Scientist: The target is a bacterial DUF4265 domain-containing protein, or possibly one domain of it. The site spans a helix, neighbouring strands and loops, and the design is a 70-residue minibinder.

The target sequence is MEKVFISLNVVDGYPPVGVESVWAEKKDGNLYRIKNIPFYSKEVCFEDEVSTSKGSDGEAVFVAVVADEGNSTIRIIFFDGDESVPGLIMAEISNMGCSWEGMSKKFFSVNVPREVDFDEVVKYLEVKSEEGWLDYEYGKVRQ

The starting binder is MLEDKYGNFTIEVYRYQLEEDSDTYFYFFFVYDEDGDYLFSRGIKANDDDFDDYDALEIAKEVVYERFLN

Here is the predicted structure of the unmutated complex.
């Protein structure tokens, strides 16, 4: 596995970094398949096929999505509280048919496959947000 | 909870069940570096009575190997 570097559009200090790196599988030429769920990108989803260019140090730099699997992304941040609650919520998200990765105990990125109803996932998260457990935001939406 | 060392990494595995008497389990694994800092986590949905926390641990080791040891 190799890393692909994605420039981010930082507005008012968010995202907190100007570049995100993602794990990817190299294909032919300058093409890569994305093999983790991005945490900040508004353009790239899990399993996207992307084109790249060489950066000044020879790194693979994201240029464009050339094919996708219809995946969408949602990001979740948990507030302070009962440490057992994030695990139960993420288990419910898995039960709906999503996959996810965590960057910390409080910050998760969710992949919503095309066969999973995006609006039903958002309805669940809105309930949990109203209960005070989390906030969420969209990444790239393809539904 | 299952904990194991893999190279310089620490891996923790947790199991969750959303409904009592369900045969569906969710396994989460958490990967920490040699300083104890959190690197990443993932969830696994299991609907197989032969799948247990040792199987989840093996999956976690494969991901760690592919990302950090390959």
């Amino acid at each position: 596995m190799e890393k692909v570097f994605i420039s981010l559009n930082v507005v008012d200090g968010y995202p907190p970094v100007g570049v995100e790196s993602v794990w990817a599988e190299k294909k032919d030429g300058n093409l890569y398949r994305i093999k983790n769920i991005p945490f900040y990108s508004k353009e790239v989803c899990f399993e996207d096929e992307v084109s790249t260019s060489k950066g000044s140090d020879g790194e693979a730099v994201f240029v464009a999505v050339v094919a996708d699997e219809g995946n969408s992304t949602i990001r979740i941040i948990f507030f302070d509280g009962d440490e057992s609650v994030p695990g139960l919520i993420m288990a419910e998200i898995s039960n709906m048919g999503c996959s996810w990765e965590g960057m910390s105990k409080k910050f998760f990125s969710v992949n919503v496959p095309r066969e999973v109803d995006f609006d039903e996932v958002v309805k669940y998260l809105e309930v949990k947000s109203e209960e005070g457990w989390l906030d969420y935001e969209y990444g790239k939406v393809r539904q | 909870m299952l904990e194991d060392k893999y190279g310089n990494f620490t891996i923790e595995v947790y199991r969750y069940q959303l409904e009592e008497d369900s045969d569906t389990y969710f396994y989460f694994f958490f990967v920490y570096d040699e300083d104890g800092d959190y690197l990443f986590s993932r969830g696994i949905k299991a609907n197989d009575d032969d799948f247990d926390d040792y199987d989840a641990l093996e999956i976690a080791k494969e991901v760690v190997y592919e990302r950090f040891l390959n």

How should I read the outcomes?

Colleague: Every verdict on binding is inferred from computed structures, with nothing measured. Each mutant carries swaps in the binder and is compared with the current lead, the best design so far.

Scientist: What happens with F28->M in strand 3 and S41->N in strand 4?

Colleague: The mutant underperforms badly in silico. F28 lies against target G87, M90, A91 and W100, while S41 hydrogen-bonds to target G102. With both replaced, there is no reliably predicted binding arrangement, and neither swap can be singled out.

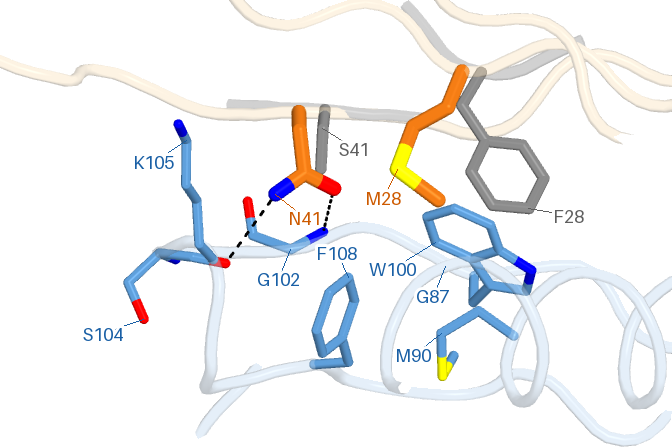
F28->M and S41->N near target G87, M90, W100 and G102, with old side chains gray, new ones orange and target residues blue. In every panel, a dashed line is a polar contact in that particular model; only those that persist from model to model count as bonds in the text.

Scientist: And F28->A alone?

Colleague: It comes out ahead in the prediction and becomes the current lead. Alanine keeps only the contact with target W100, but binder Y16 now reaches target A91, and binder G43 gains a backbone hydrogen bond with W100. Binder R42 stops resting against target E101. Removing the bulky ring may let the backbones settle closer together.

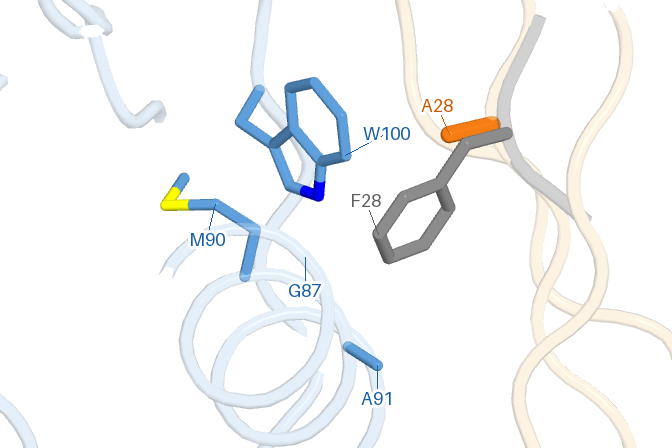
F28->A beside target G87, M90, A91 and W100.

Scientist: What about F26->L with R42->Y?

Colleague: The predicted effect is strongly negative. In strand 3, F26 covers A91, S94 and N95 of the target helix, and in strand 4, R42 forms a salt bridge with target E101. The mutant cannot be placed with confidence, perhaps through losing that ring, that charge or both.

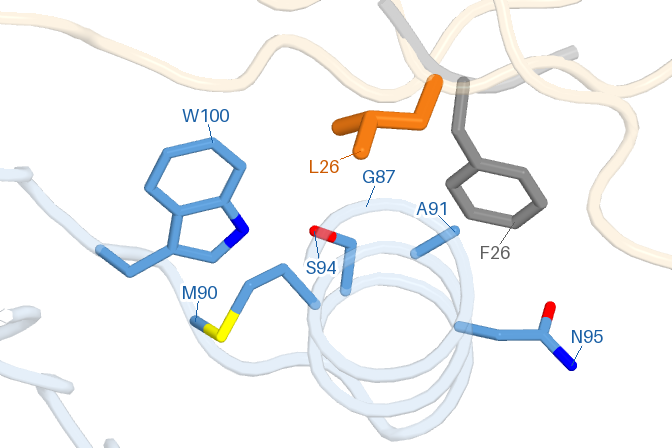
F26->L near target A91, S94, N95 and W100.

Scientist: How do F26->Y and Y38->H fare?

Colleague: They come out about level in the prediction, so the current lead stays. Y26 keeps the helix contacts and adds a hydrogen bond to target N95. In a binder loop, H38 still touches target M103 and S104 but loses G102 and K105, and its hydrogen bond moves from the backbone of S104 to that of M103. Gains and losses may cancel.

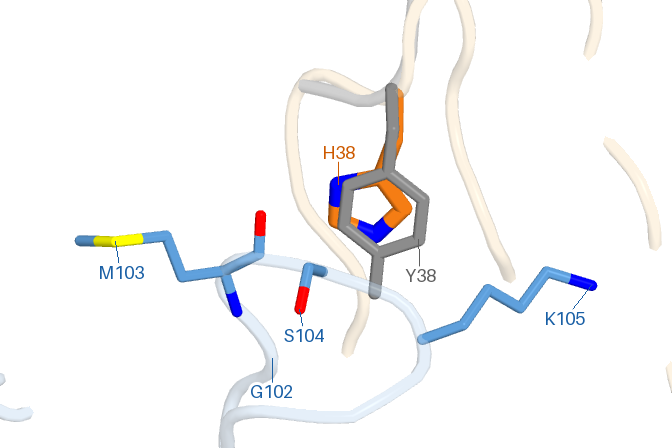
Y38->H alongside target G102, M103, S104 and K105.

Scientist: What does S41->A do?

Colleague: It is expected to hurt. Serine holds target G102 through both its backbone and its hydroxyl, whereas alanine keeps only the backbone hydrogen bond. That suggests the small polar side chain helps fasten the paired strands.

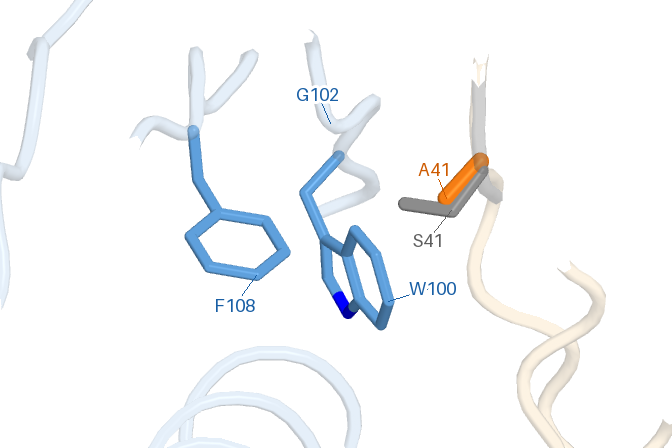
S41->A near target W100, G102 and F108.

Scientist: And Y38->F together with F68->Y?

Colleague: This mutant outperforms in silico, and both swaps carry forward. F38 stays against target G102, M103 and S104, giving up the K105 contact and the hydrogen bond to S104. Binder Y32 gains a hydrogen bond to K105. In the binder helix, Y68 rests on target W23, which F68 only grazed. Either new interaction could contribute, but the swaps' effects are not separated.

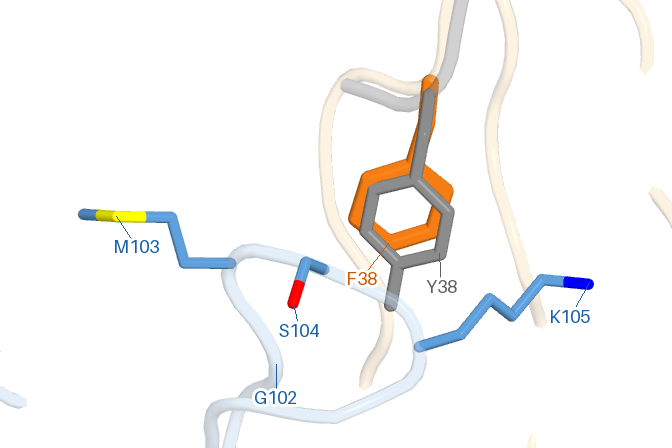
Y38->F beside target G102, M103, S104 and K105.

Scientist: What comes of S41->L and R67->F?

Colleague: They fall far behind in the prediction, with no dependable model of the complex. Leucine lacks the hydroxyl that bonds to target G102. R67, in the binder helix, leans on target W23 and pairs with the charge of target E101, which phenylalanine cannot do. Either loss could matter.

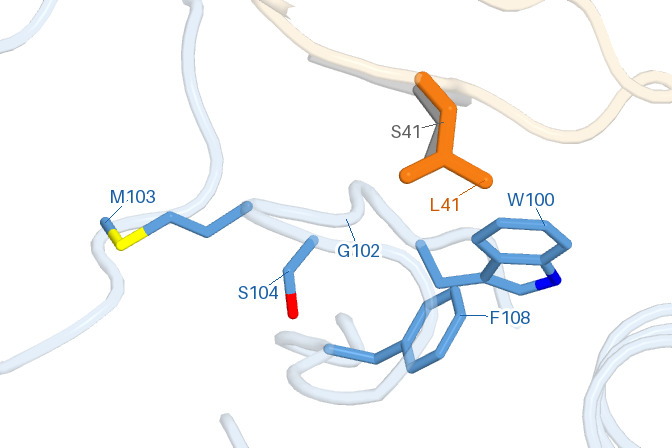
S41->L near target W100, G102, M103 and F108.

Scientist: How about F30->Y with S41->A?

Colleague: The predicted effect is negative. Either ring at position 30, in strand 3, touches target K105, while A41 again loses the side-chain bond to target G102. Since S41->A also underperforms alone, it is the likelier cause.

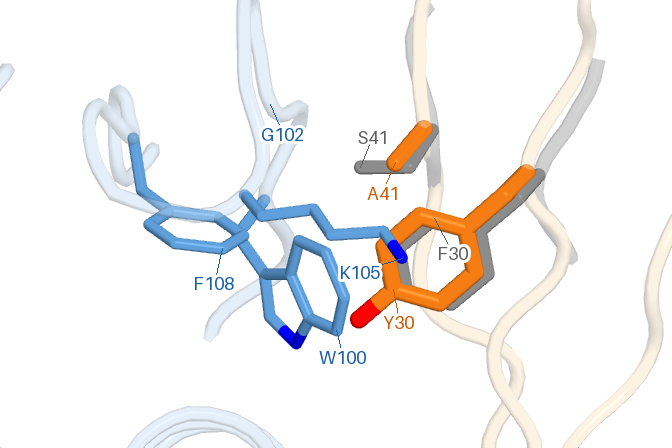
F30->Y and S41->A with target W100, G102, K105 and F108.

Scientist: And G43->L plus R67->W?

Colleague: That pair is expected to hurt greatly, and no convincing bound structure emerges. G43, in strand 4, bonds to the backbone of target W100, where a leucine might crowd the close approach. Tryptophan also removes the charge that R67 offers target E101.

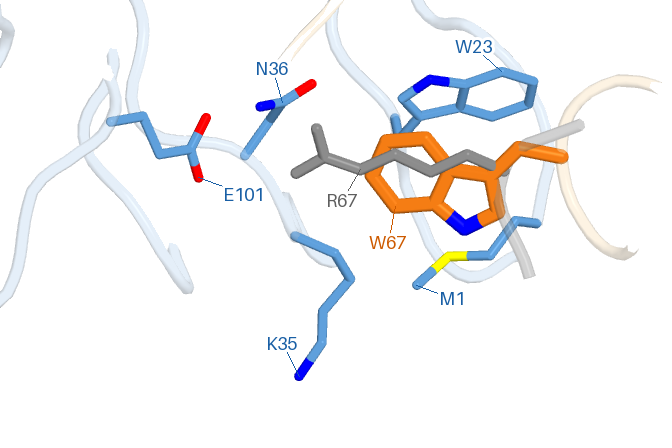
R67->W among target M1, W23, K35, N36 and E101.

Scientist: What happens with L18->I and F26->L?

Colleague: The mutant underperforms by a wide margin in silico. L18, in a loop, touches target A91, E92 and N95, but I18 keeps only N95. L26 retains target A91 and trades S94 and N95 for W100. Binder Y16 also loses target L88 and A91, and the bond from binder G43 to W100 disappears. Reshaping these hydrophobic side chains seems to disturb the wider fit, although binder R42 regains contact with target E101.

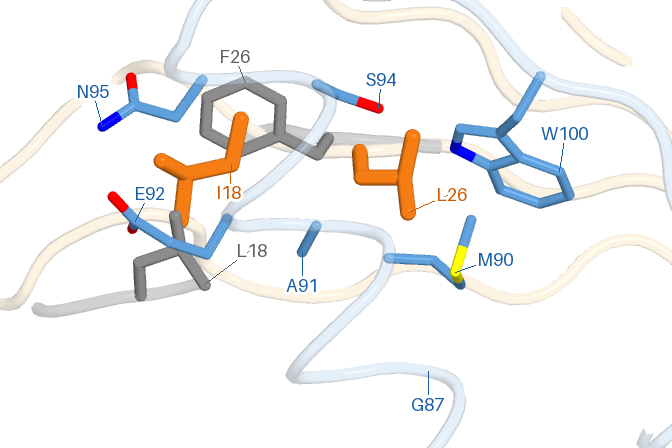
L18->I and F26->L near target A91, E92, S94, N95 and W100.

Scientist: What about F26->I with Y27->F, both in strand 3?

Colleague: They come out far behind in the prediction. I26 reaches target A91 and S94 but not N95, and neither residue at 27 makes lasting target contact. Binder K45 gains a hydrogen bond to the N95 backbone, but binder L18 loses target E92 and binder G43 loses its bond to target W100. Isoleucine may be a poor substitute for a flat ring, though an indirect effect from position 27 remains possible.

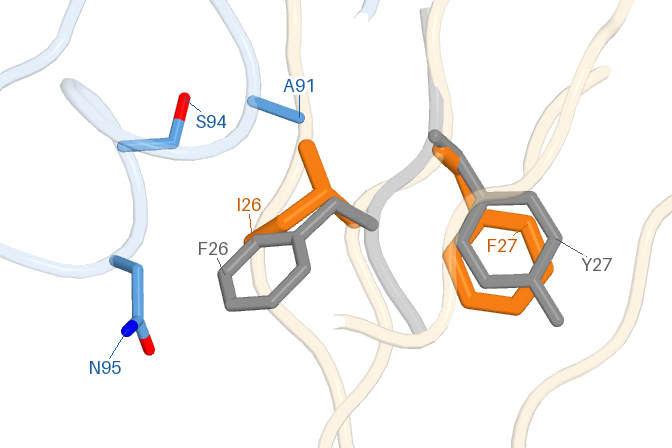
F26->I and Y27->F with target A91, S94 and N95.

Scientist: And A28->V with G43->M?

Colleague: The predicted effect is sharply negative, leaving the binder's placement uncertain. Both positions meet target W100, A28 through packing and G43 through its backbone. Both swaps add bulk, so crowding is a plausible explanation.

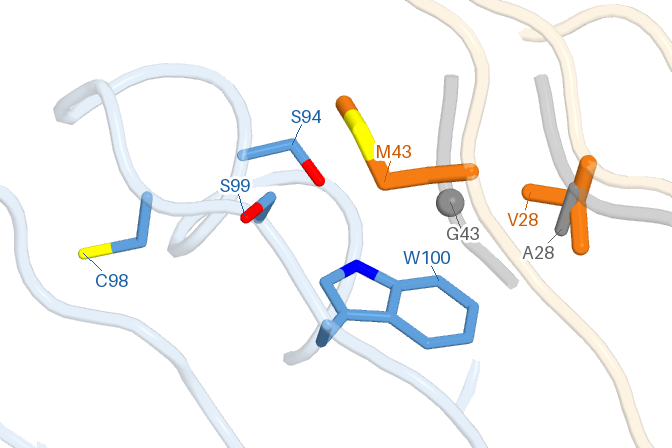
A28->V and G43->M near target S94, C98, S99 and W100.

Scientist: How do E66->Q and Y68->N fare in the binder helix?

Colleague: They underperform in silico. Position 66 only brushes target M1 either way, but N68 loses the contact that Y68 makes with target W23. The missing aromatic surface is the more apparent explanation, although the lost charge could matter too.

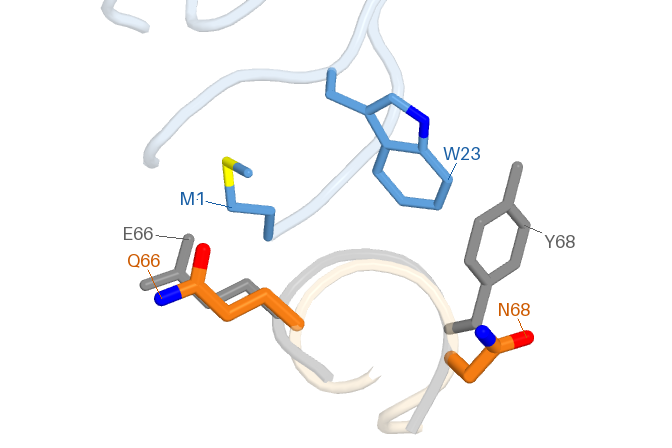
E66->Q and Y68->N beside target M1 and W23.

Scientist: What does R67->M do alone?

Colleague: It comes out behind in the prediction. Methionine still lies against target W23 but cannot form the salt bridge to target E101, and binder Y68 loses W23. Binder R42 takes up a salt bridge with E101, apparently without making up the difference. Arginine seems to suit this spot by combining a long nonpolar stem with a charged tip.

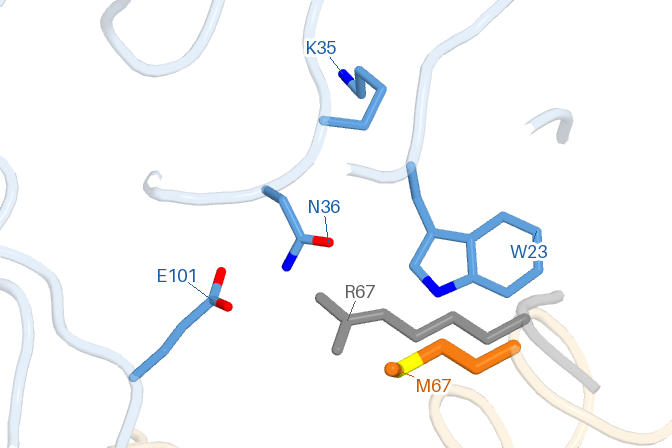
R67->M near target W23, K35, N36 and E101.

Scientist: And R42->K with N47->E?

Colleague: The predicted effect is positive, making this mutant the current lead. K42, like the arginine, only skims target W100 and E101, and loop position 47 has no persistent target contact before or after. The contacts do not explain the gain.

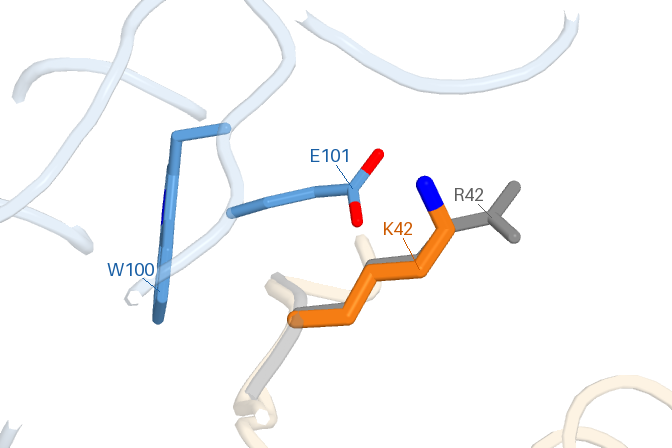
R42->K beside target W100 and E101.

Scientist: What about G7->E and F30->Y?

Colleague: The prediction is essentially unchanged, and neither is kept. Loop position 7 has no stable target contact in either form. Y30 loses the contact F30 makes with target K105, which suggests that contact matters little here.

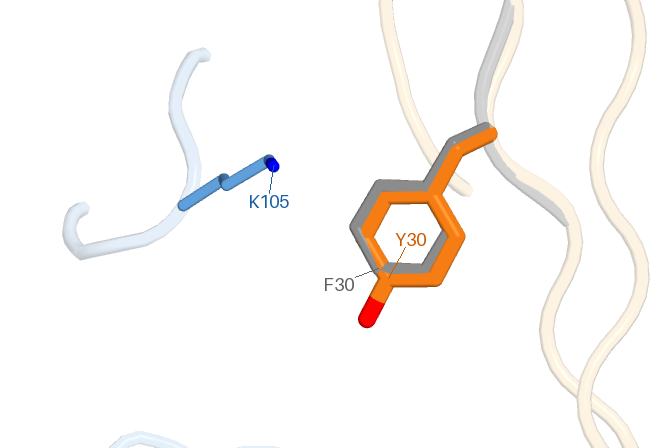
F30->Y near target K105.

Scientist: How does N8->E with D50->G turn out?

Colleague: It roughly ties in silico, so the current lead stands. Both are loop positions that make no consistent contact with the target before or after, which fits a neutral result.

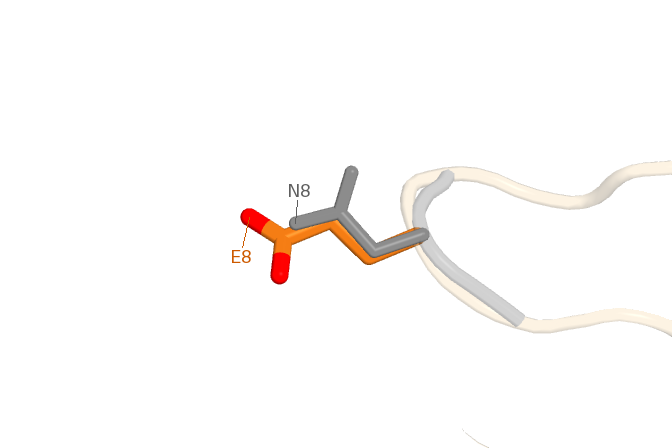
N8->E, with no target residue near enough to be drawn.

Scientist: And Y16->F with L18->I?

Colleague: Together they are expected to hurt. In strand 2, F16 keeps target G87 and A91 but loses L88, while I18 retains target A91, E92 and N95. The extra reach of tyrosine's hydroxyl may matter, though isoleucine's different branching could also contribute.

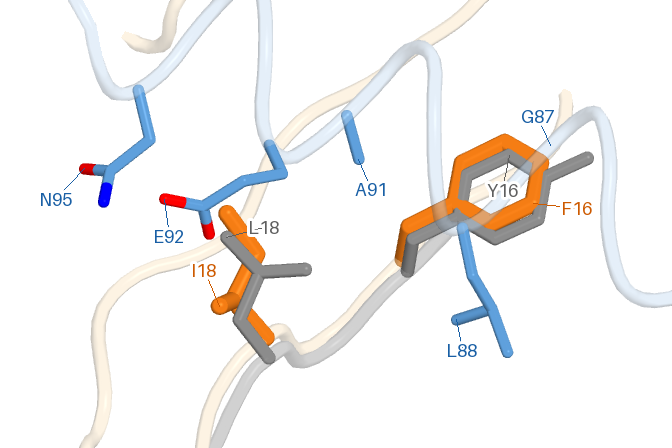
Y16->F and L18->I along target G87, L88, A91, E92 and N95.

Scientist: Which design is best overall?

Colleague: The one carrying F28->A, Y38->F, R42->K, N47->E and F68->Y. It far outperforms the start in silico, and its interface is predicted with confidence.

Its sequence is MLEDKYGNFTIEVYRYQLEEDSDTYFYAFFVYDEDGDFLFSKGIKAEDDDFDDYDALEIAKEVVYERYLN

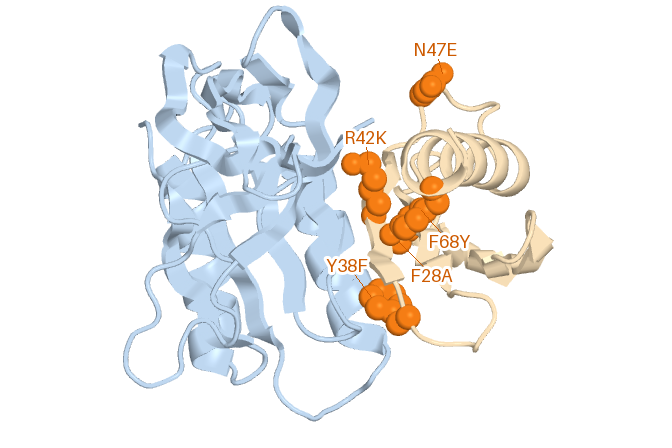
The whole final complex, with the target pale blue, the binder pale orange and side chains that differ from the start as orange spheres.

Scientist: So what does this target want from a binder?

Colleague: The predictions favor close backbone pairing, with binder S41 bonded to target G102 and binder G43 to target W100. Serine's hydroxyl appears useful at 41, and alanine is preferred to phenylalanine at nearby 28. Along the target helix, they favor binder Y16, L18 and an aromatic ring at 26. Binder F38 covers the target from G102 to S104, while binder Y32 hydrogen-bonds to target K105. In the binder helix, they favor arginine at 67, reaching target E101 and W23, and an aromatic residue at 68 against W23.

They disfavor removing the hydroxyl at 41 or the charge at 67. Added bulk at 28, 41 or 43, an aliphatic residue at 26 and a small polar residue at 68 also look best avoided, though that evidence comes mostly from paired swaps.